# Fitting a nanobody to a Halobacillus NUDIX hydrolase

The surface this nanobody covers on a Halobacillus NUDIX hydrolase combines a tyrosine- and proline-bearing loop, hydrophobic strand residues, and a helix that runs into an acidic tail.

Target sequence: MKKWQVHEKETYIDTPFVKVSRESCVLPNGATINDYIVNQYPDWVNAVVINKDYEMVLVHQYRHGAREFFSEIPAGKREQGETDIEGVIREVREETGYTSPYPPVLLGEYFVNPAVQTNRVKTYLMLEAEQTMQQKLDKTEDIHIEHVPFHEFFRKCQRGQLQTQLLSMNGYLLARSYLDDIGYFENGEIEI

Starting nanobody: QVQLVESGGGLVQAGGSLRLSCAASGSLRGILFMGWYRQAPGKERELVAAIYLGVRSTYYADSVKGRFTISRDNAKNTVYLQMNSLKPEDTAVYYCAAINPRRGLDYWGQGTQVTVSS

This is the structural model for those sequences.
């Protein structure tokens, strides 16, 4: 199999937020697609933030695209001149006021939705987090902090007690898989 | 139980290089990261570099980025710190550590002296 060849590209929307283009493509078998829409986004970062009581720190906010409210892990894009780690630390601090005494752990990097958009997300884990300052929200942000026990997040979502989205569930499952794999929560045998 | 034995410290001129080794014995199950802390006289220990277990993630303090490289040989259960372009301010006792913050069970080596002369 081979990549398609782009014959023509026209930009419909170009804002600091997103660039939307139409592409005309020729497939390897000679077939054509005349109106393939491609959305260019900057790469994103997000973090599973776990506090000293082993609760996830979530942000609850309205998402206009779905016209509903969601409980999500903190997320954003890096600012100019930032590394991805600097960006995720800043986003968590601004959205929740939380900081961690340990550096974030990169759990993975994935394309968000490669059928229609260009960007990836880097997902981090931040452990032993504490709220050390107040939220610093933009004028258009209305974000409420929520806490849920880490081991209950998945079940609560299944029961409809929390409404979340794919990137947050991915983050949770990555963190759970990683922490289980290394035995992070396993009891020692010292006092048993 | 985890036991950690450091080696490779010494005296070196500024601009030189050293390689520290930390051999671990016992199970690293439950350990979030292994890393190197350093403590200069009259100062608190600071995390210099860390390698996270189970992922391809590392950490470096800003003061050593681009000069120090942490690595791990899983077959030998050994963590290395390659220190290049050393400066007098890198002078400290370097401690290997294996950290599980959840359990409060931190394992430490005895430390190895690194001295960088002008």
């Amino acid at each position: 199999m081979k990549k398609w060849q782009v014959h023509e590209k026209e930009t419909y929307i170009d804002t600091p937020f997103v660039k939307v283009s139409r592409e005309s493509c020729v497939l390897p078998n000679g077939a054509t697609i005349n109106d393939y829409i491609v959305n260019q986004y900057p790469d994103w970062v997000n973090a599973v933030v776990i506090n000293k009581d082993y609760e996830m720190v979530l942000v609850h906010q309205y998402r206009h695209g779905a016209r509903e409210f969601f409980s999500e892990i903190p997320a954003g894009k890096r600012e100019q001149g930032e590394t991805d780690i600097e960006g995720v630390i800043r986003e968590v601090r601004e959205e929740t006021g939380y900081t961690s005494p340990y550096p974030p752990v990169l759990l993975g990097e994935y394309f968000v939705n490669p059928a229609v958009q260009t960007n990836r997300v880097k997902t981090y884990l931040m452990l032993e987090a504490e709220q050390t300052m107040q939220q610093k929200l933009d004028k258009t942000e209305d974000i409420h902090i929520e806490h849920v026990p880490f081991h209950e997040f998945f079940r609560k979502c299944q029961r409809g007690q929390l409404q979340t989205q794919l990137l947050s569930m991915n983050g949770y499952l990555l963190a759970r898989s990683y922490l289980d794999d290394i035995g992070y929560f396993e009891n020692g045998e010292i006092e048993i | 139980q985890v036991q950690l034995v450091e080696s490779g410290g010494g005296l070196v001129q500024a601009g030189g290089s050293l390689r520290l080794s930390c051999a671990a014995s016992g199970s690293l199950r439950g350990i979030l990261f292994m890393g190197w802390y350093r403590q200069a006289p009259g100062k608190e220990r600071e995390l210099v570099a860390a390698i996270y277990l189970g992922v391809r993630s590392t950490y470096y303090a800003d003061s050593v980025k681009g000069r120090f490289t942490i690595s791990r040989d899983n077959a030998k259960n050994t963590v290395y710190l390659q220190m290049n372009s050393l400066k007098p301010e890198d002078t400290a006792v370097y401690y290997c550590a294996a950290i599980n913050p959840r359990r409060g069970l931190d394992y430490w080596g005895q430390g190895t002296q690194v001295t960088v002369s002008s």

Numbering runs sequentially along each chain rather than following an antibody scheme, and residues belong to the nanobody unless marked as the target's. Every structure and change in binding here is computed, not measured. Each variant is built from and compared with the reference, the best design so far.

## 1. R29S/L32M

Q: Is R29S/L32M harmful or helpful?

A: Very harmful, the prediction says. In CDR1, R29 forms a salt bridge with target E186, while L32 rests against target L127 and Y178. Serine cannot replace that charge, but the variant has no reliable placement, so the cause stays uncertain.

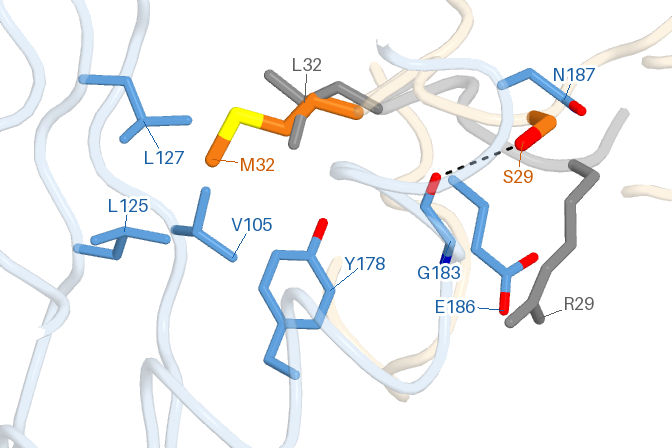
R29S/L32M near target L127, Y178 and E186, with old side chains gray, new ones orange and target residues blue. Dashes in these pictures mark polar contacts in a single prediction; the description keeps to bonds found in a majority of the models.

## 2. F33P/P101I

Q: Is F33P/P101I likely to hurt the interaction?

A: Yes, a large loss is predicted. F33 in CDR1 and P101 in CDR3 both lean on target Y102. No convincing complex emerges; moving a proline between loops may reshape both.

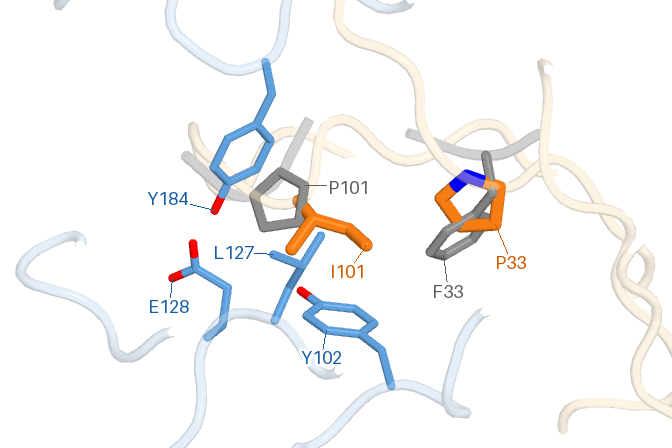
F33P/P101I beside target Y102 and E128.

## 3. Y52R/G54S

Q: Gain, loss or no change from Y52R/G54S?

A: A steep predicted loss. In CDR2, Y52 lies against target V105 and hydrogen-bonds to the target P103 backbone, while G54 grazes the helix. The variant's position is unclear, though arginine plausibly suits this hydrophobic patch poorly.

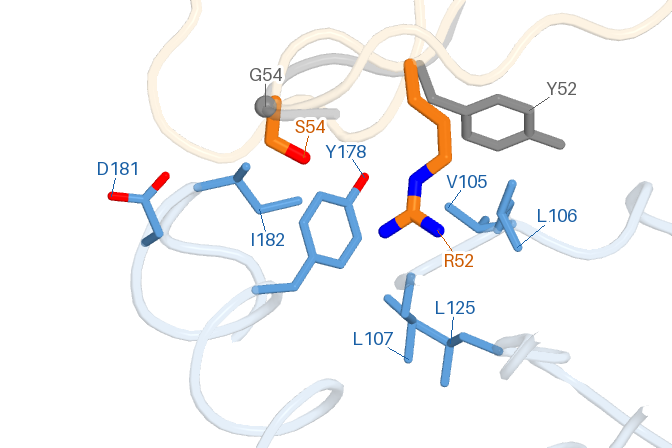
Y52R/G54S laid onto the earlier design's pose, near target V105, Y178 and I182.

## 4. G54D/R102T

Q: Does G54D/R102T reduce binding?

A: Yes, predicted binding falls sharply. CDR3's R102 stretches along target Y54, Y184 and F185. Threonine lacks that reach, and aspartate adds charge to CDR2 near the helix. Without a dependable structure, either could be responsible.

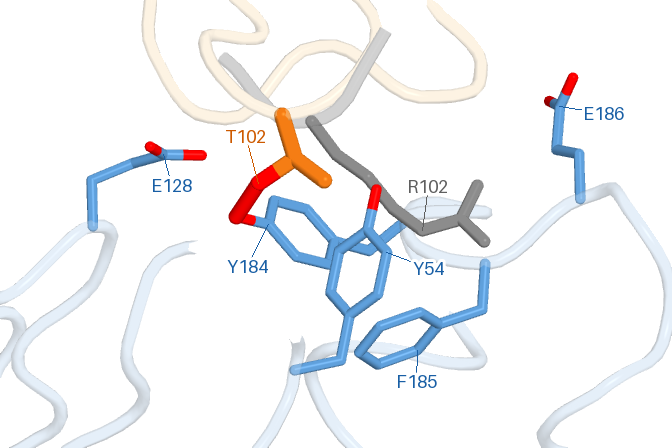
R102T with target Y54, Y184 and F185.

## 5. F33Y/L53N

Q: Does F33Y/L53N harm or help?

A: It is predicted to help, and becomes the reference. Y33 keeps a ring against target Y102. In CDR2, N53 retains the backbone hydrogen bond to target Y178 and adds contact with target I182. Elsewhere, Y52 gains a hydrogen bond to the target P104 backbone, while R29 sheds some contacts. Neither substitution can take sole credit.

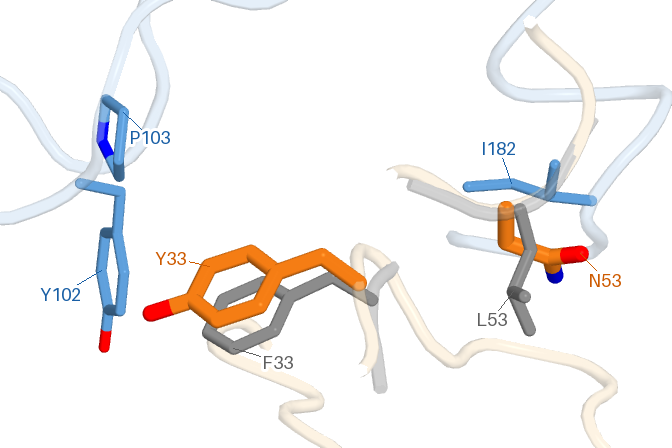
F33Y/L53N with target Y102, P103 and I182.

## 6. I99L/P101E

Q: Should we expect I99L/P101E to hurt?

A: Yes, modelled binding is far weaker. Both original CDR3 residues press against target Y102; L99 loses its hold and E101 only brushes it. Glutamate probably matches this aromatic surface poorly. R29's salt bridge also disappears.

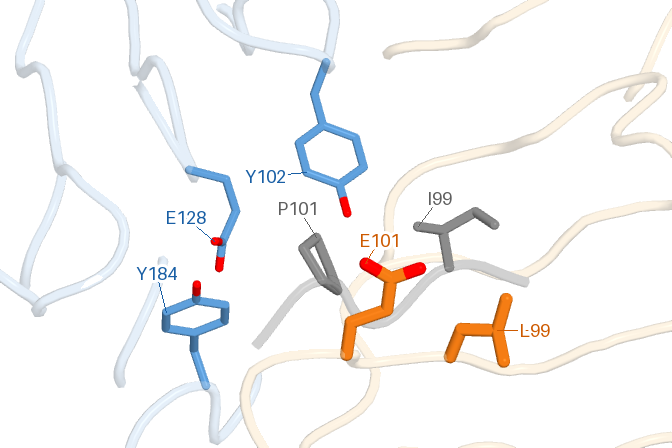
I99L/P101E near target Y102, E128 and Y184.

## 7. I31E/P101Q

Q: Gain, loss or no change from I31E/P101Q?

A: A large computed loss, with no trustworthy placement. CDR1's I31 only skims target I182, whereas P101 sits against target Y102 and Y184. Every replacement of P101 so far accompanies a loss, hinting that its rigid ring matters.

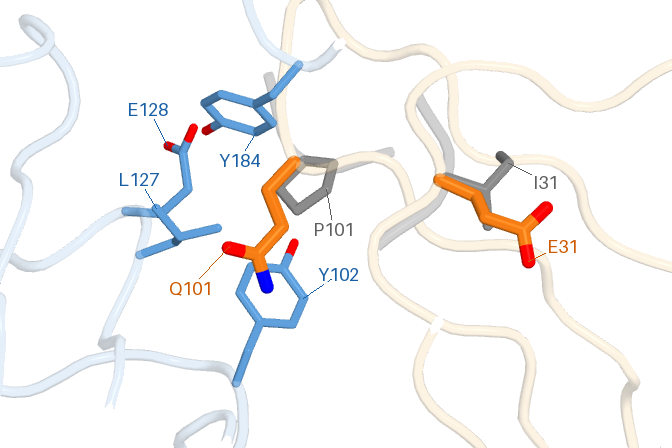
I31E/P101Q near target Y102, L127 and Y184.

## 8. Y33W/S57L

Q: Does Y33W/S57L weaken binding?

A: Yes, greatly, in the prediction. Tryptophan may be too bulky beside target Y102, and leucine lacks the hydroxyl with which CDR2's S57 bonds to the target L106 backbone. The modelled complex is too uncertain to check either idea.

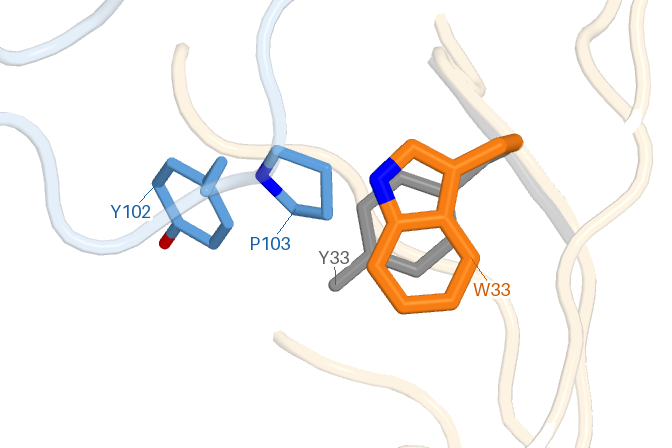
Y33W beside target Y102 and P103.

## 9. Y33V/R103Q

Q: Is Y33V/R103Q harmful or helpful?

A: Very harmful, by the calculation. V33 no longer holds target Y102, presumably being too short. In CDR3, R103's hydrogen bond to the target E186 backbone gives way to a glancing touch, and a positive charge vanishes beside the acidic tail.

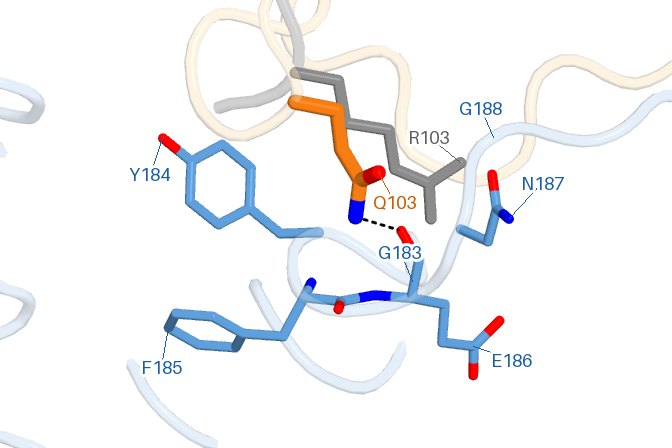
R103Q near target E186 and N187.

## 10. R29K/L32F

Q: Is R29K/L32F likely to hurt the interaction?

A: Yes, the predicted damage is large. F32 adds contact with target V105, but K29 loses arginine's salt bridge to target E186 and its hydrogen bond to the target D181 backbone. Positive charge alone seems insufficient; arginine's reach and branched tip may be needed.

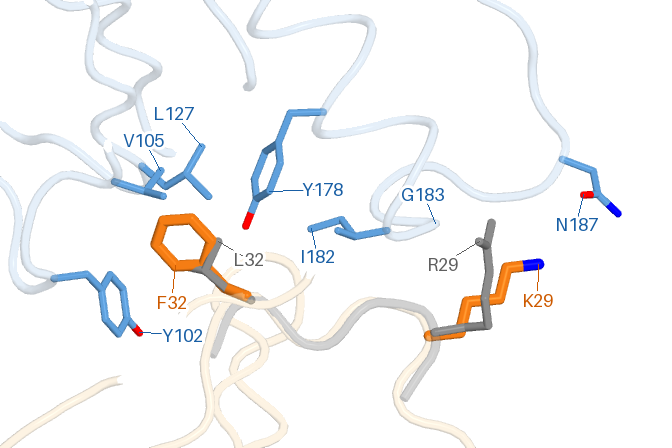
R29K/L32F with target V105, Y178, I182 and N187.

## 11. L32F/Y52F

Q: Gain, loss or no change from L32F/Y52F?

A: A predicted gain, and both substitutions carry forward. F32 spans target V105, L127 and Y178. F52 gives up tyrosine's hydrogen bonds but lies along target P103, P104 and V105, suggesting that the ring matters more than the hydroxyl. R102 also gains a bond to the target E186 backbone. Since F32 is accommodated here, R29K looks like the previous variant's problem.

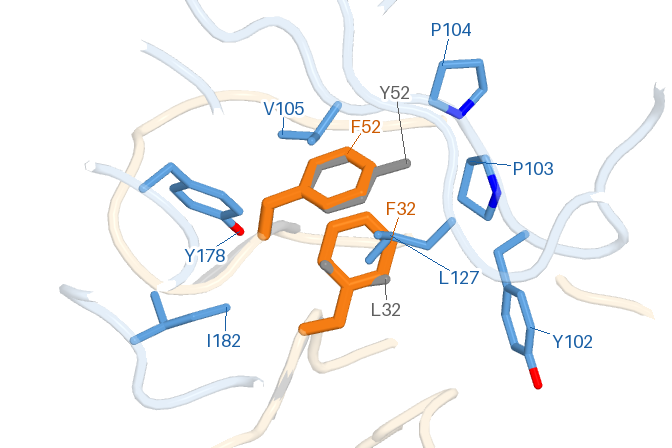
L32F/Y52F with target P103, P104, V105, L127 and Y178.

## 12. L28F/V55I

Q: Does L28F/V55I reduce binding?

A: No, predicted binding increases, making this the reference. CDR2's I55 keeps contact with target Y178 and, one carbon larger, also reaches target L107. CDR1's F28 grazes target I182, where leucine had no stable contact. Broader hydrophobic coverage may explain the pair's benefit.

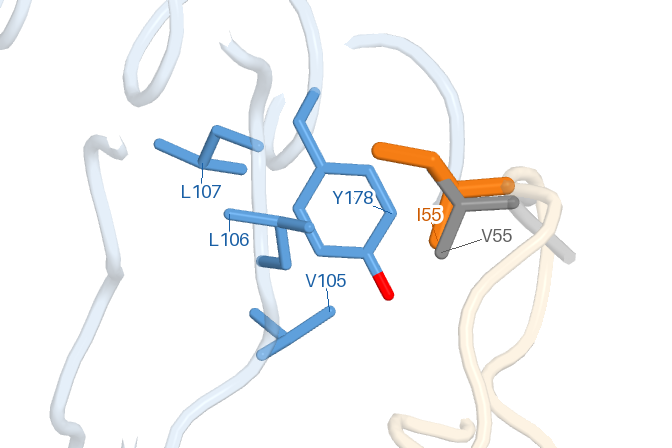
V55I near target L107 and Y178.

## 13. F32L/I55V

Q: Does F32L/I55V harm or help?

A: It harms predicted binding, though less than the earlier losses. L32 touches the same target residues as phenylalanine, but V55 lets go of target L107, and F52 of target P104. Together, the larger side chains seem to fill the site better.

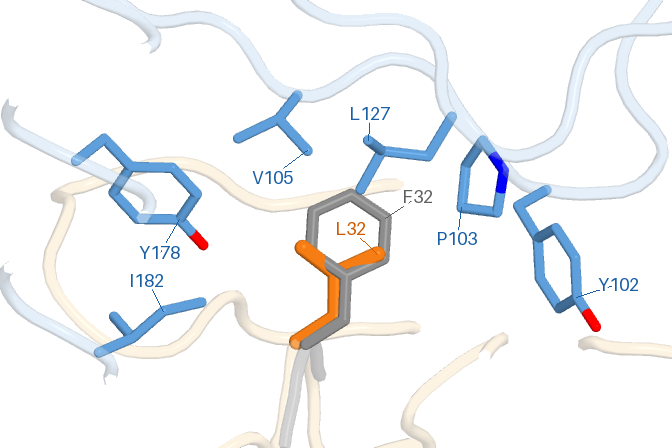
F32L beside target V105, L127 and Y178.

## 14. I31M/F52W

Q: Would you expect I31M/F52W to hurt?

A: Yes, computed binding drops steeply. M31 still skims target I182, and W52 covers the same target stretch, P103 to V105. The contacts do not explain this loss.

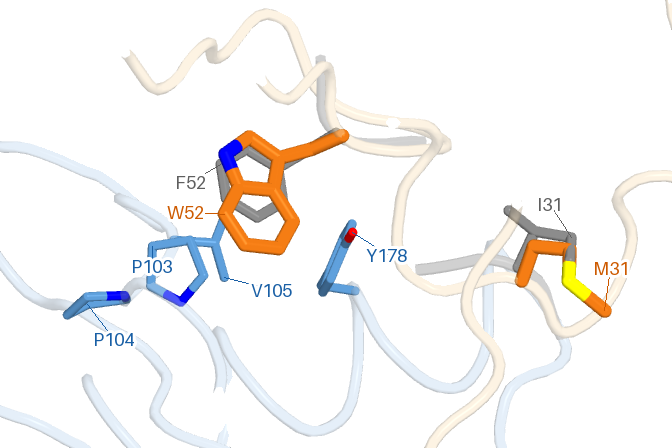
I31M/F52W with target P103, P104, V105 and Y178.

## 15. Y33H/I99V

Q: Gain, loss or no change from Y33H/I99V?

A: A large modelled loss. H33 keeps target Y102 but loses target P103, while V99 hardly reaches target Y102. Shrinking both side chains probably loosens the fit around this loop.

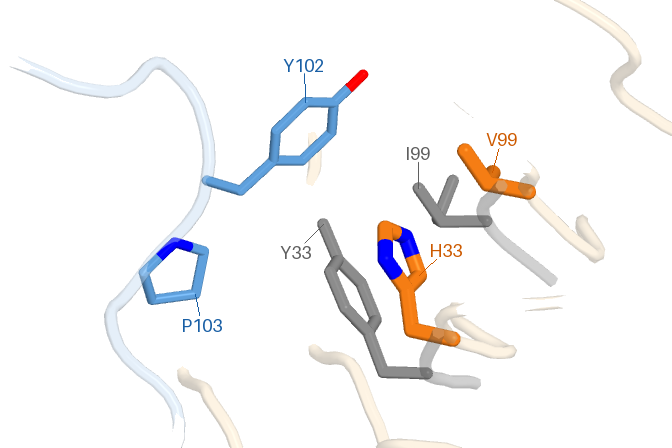
Y33H/I99V beside target Y102 and P103.

## 16. Y33P/S57A

Q: Does Y33P/S57A reduce binding?

A: Yes, predicted binding is far weaker, with no settled arrangement. Proline removes the aromatic ring facing target Y102 and P103, and alanine removes the hydroxyl bonded to the target L106 backbone. Either might matter.

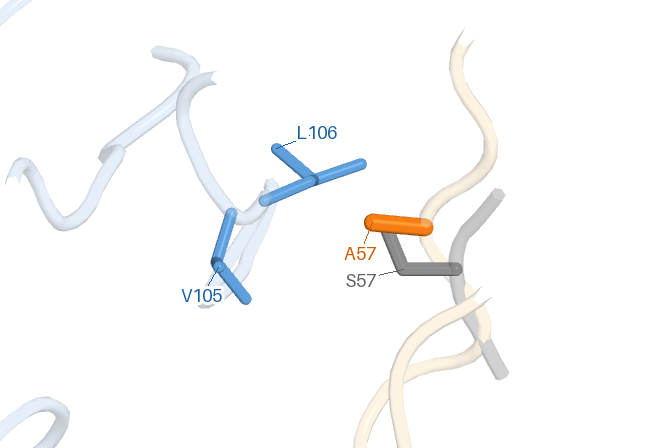
S57A near target V105 and L106.

## What this target wants

The best design is variant 12, carrying L28F/L32F/F33Y/Y52F/L53N/V55I. It has a confidently modelled interface and is predicted to bind far better than the start.

Final sequence: QVQLVESGGGLVQAGGSLRLSCAASGSFRGIFYMGWYRQAPGKERELVAAIFNGIRSTYYADSVKGRFTISRDNAKNTVYLQMNSLKPEDTAVYYCAAINPRRGLDYWGQGTQVTVSS

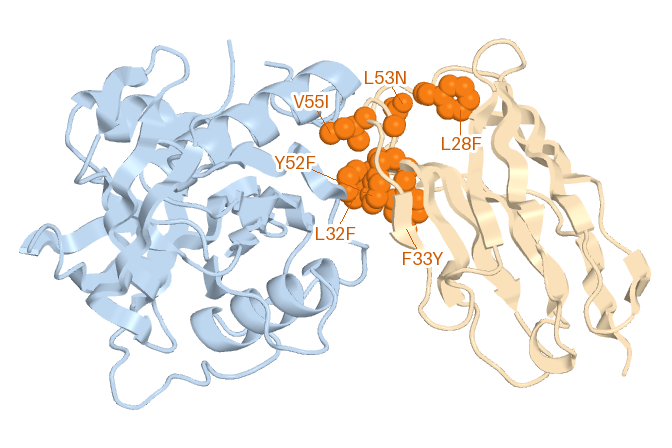
The final complex, with the target pale blue, the nanobody pale orange and substituted side chains as orange spheres.

The predictions favor a hydrophobic center: F32 against target V105, L127 and Y178, F52 along target P103 to V105, and I55 reaching target L107. Around target Y102 they favor Y33, I99 and P101, while framework L47 and CDR2's Y59 cover target P103.

They also favor keeping the polar anchors: R29 paired with target E186, R102 along target Y54, Y184 and F185, and S57 bonded to the target L106 backbone. G30 and N53 add backbone hydrogen bonds to the helix.

Because substitutions come in pairs, individual blame is tentative. Still, the predictions argue against replacing those arginines, S57 or P101, straying from phenylalanine or tyrosine at positions 33 and 52, or altering I31, G54 or I99.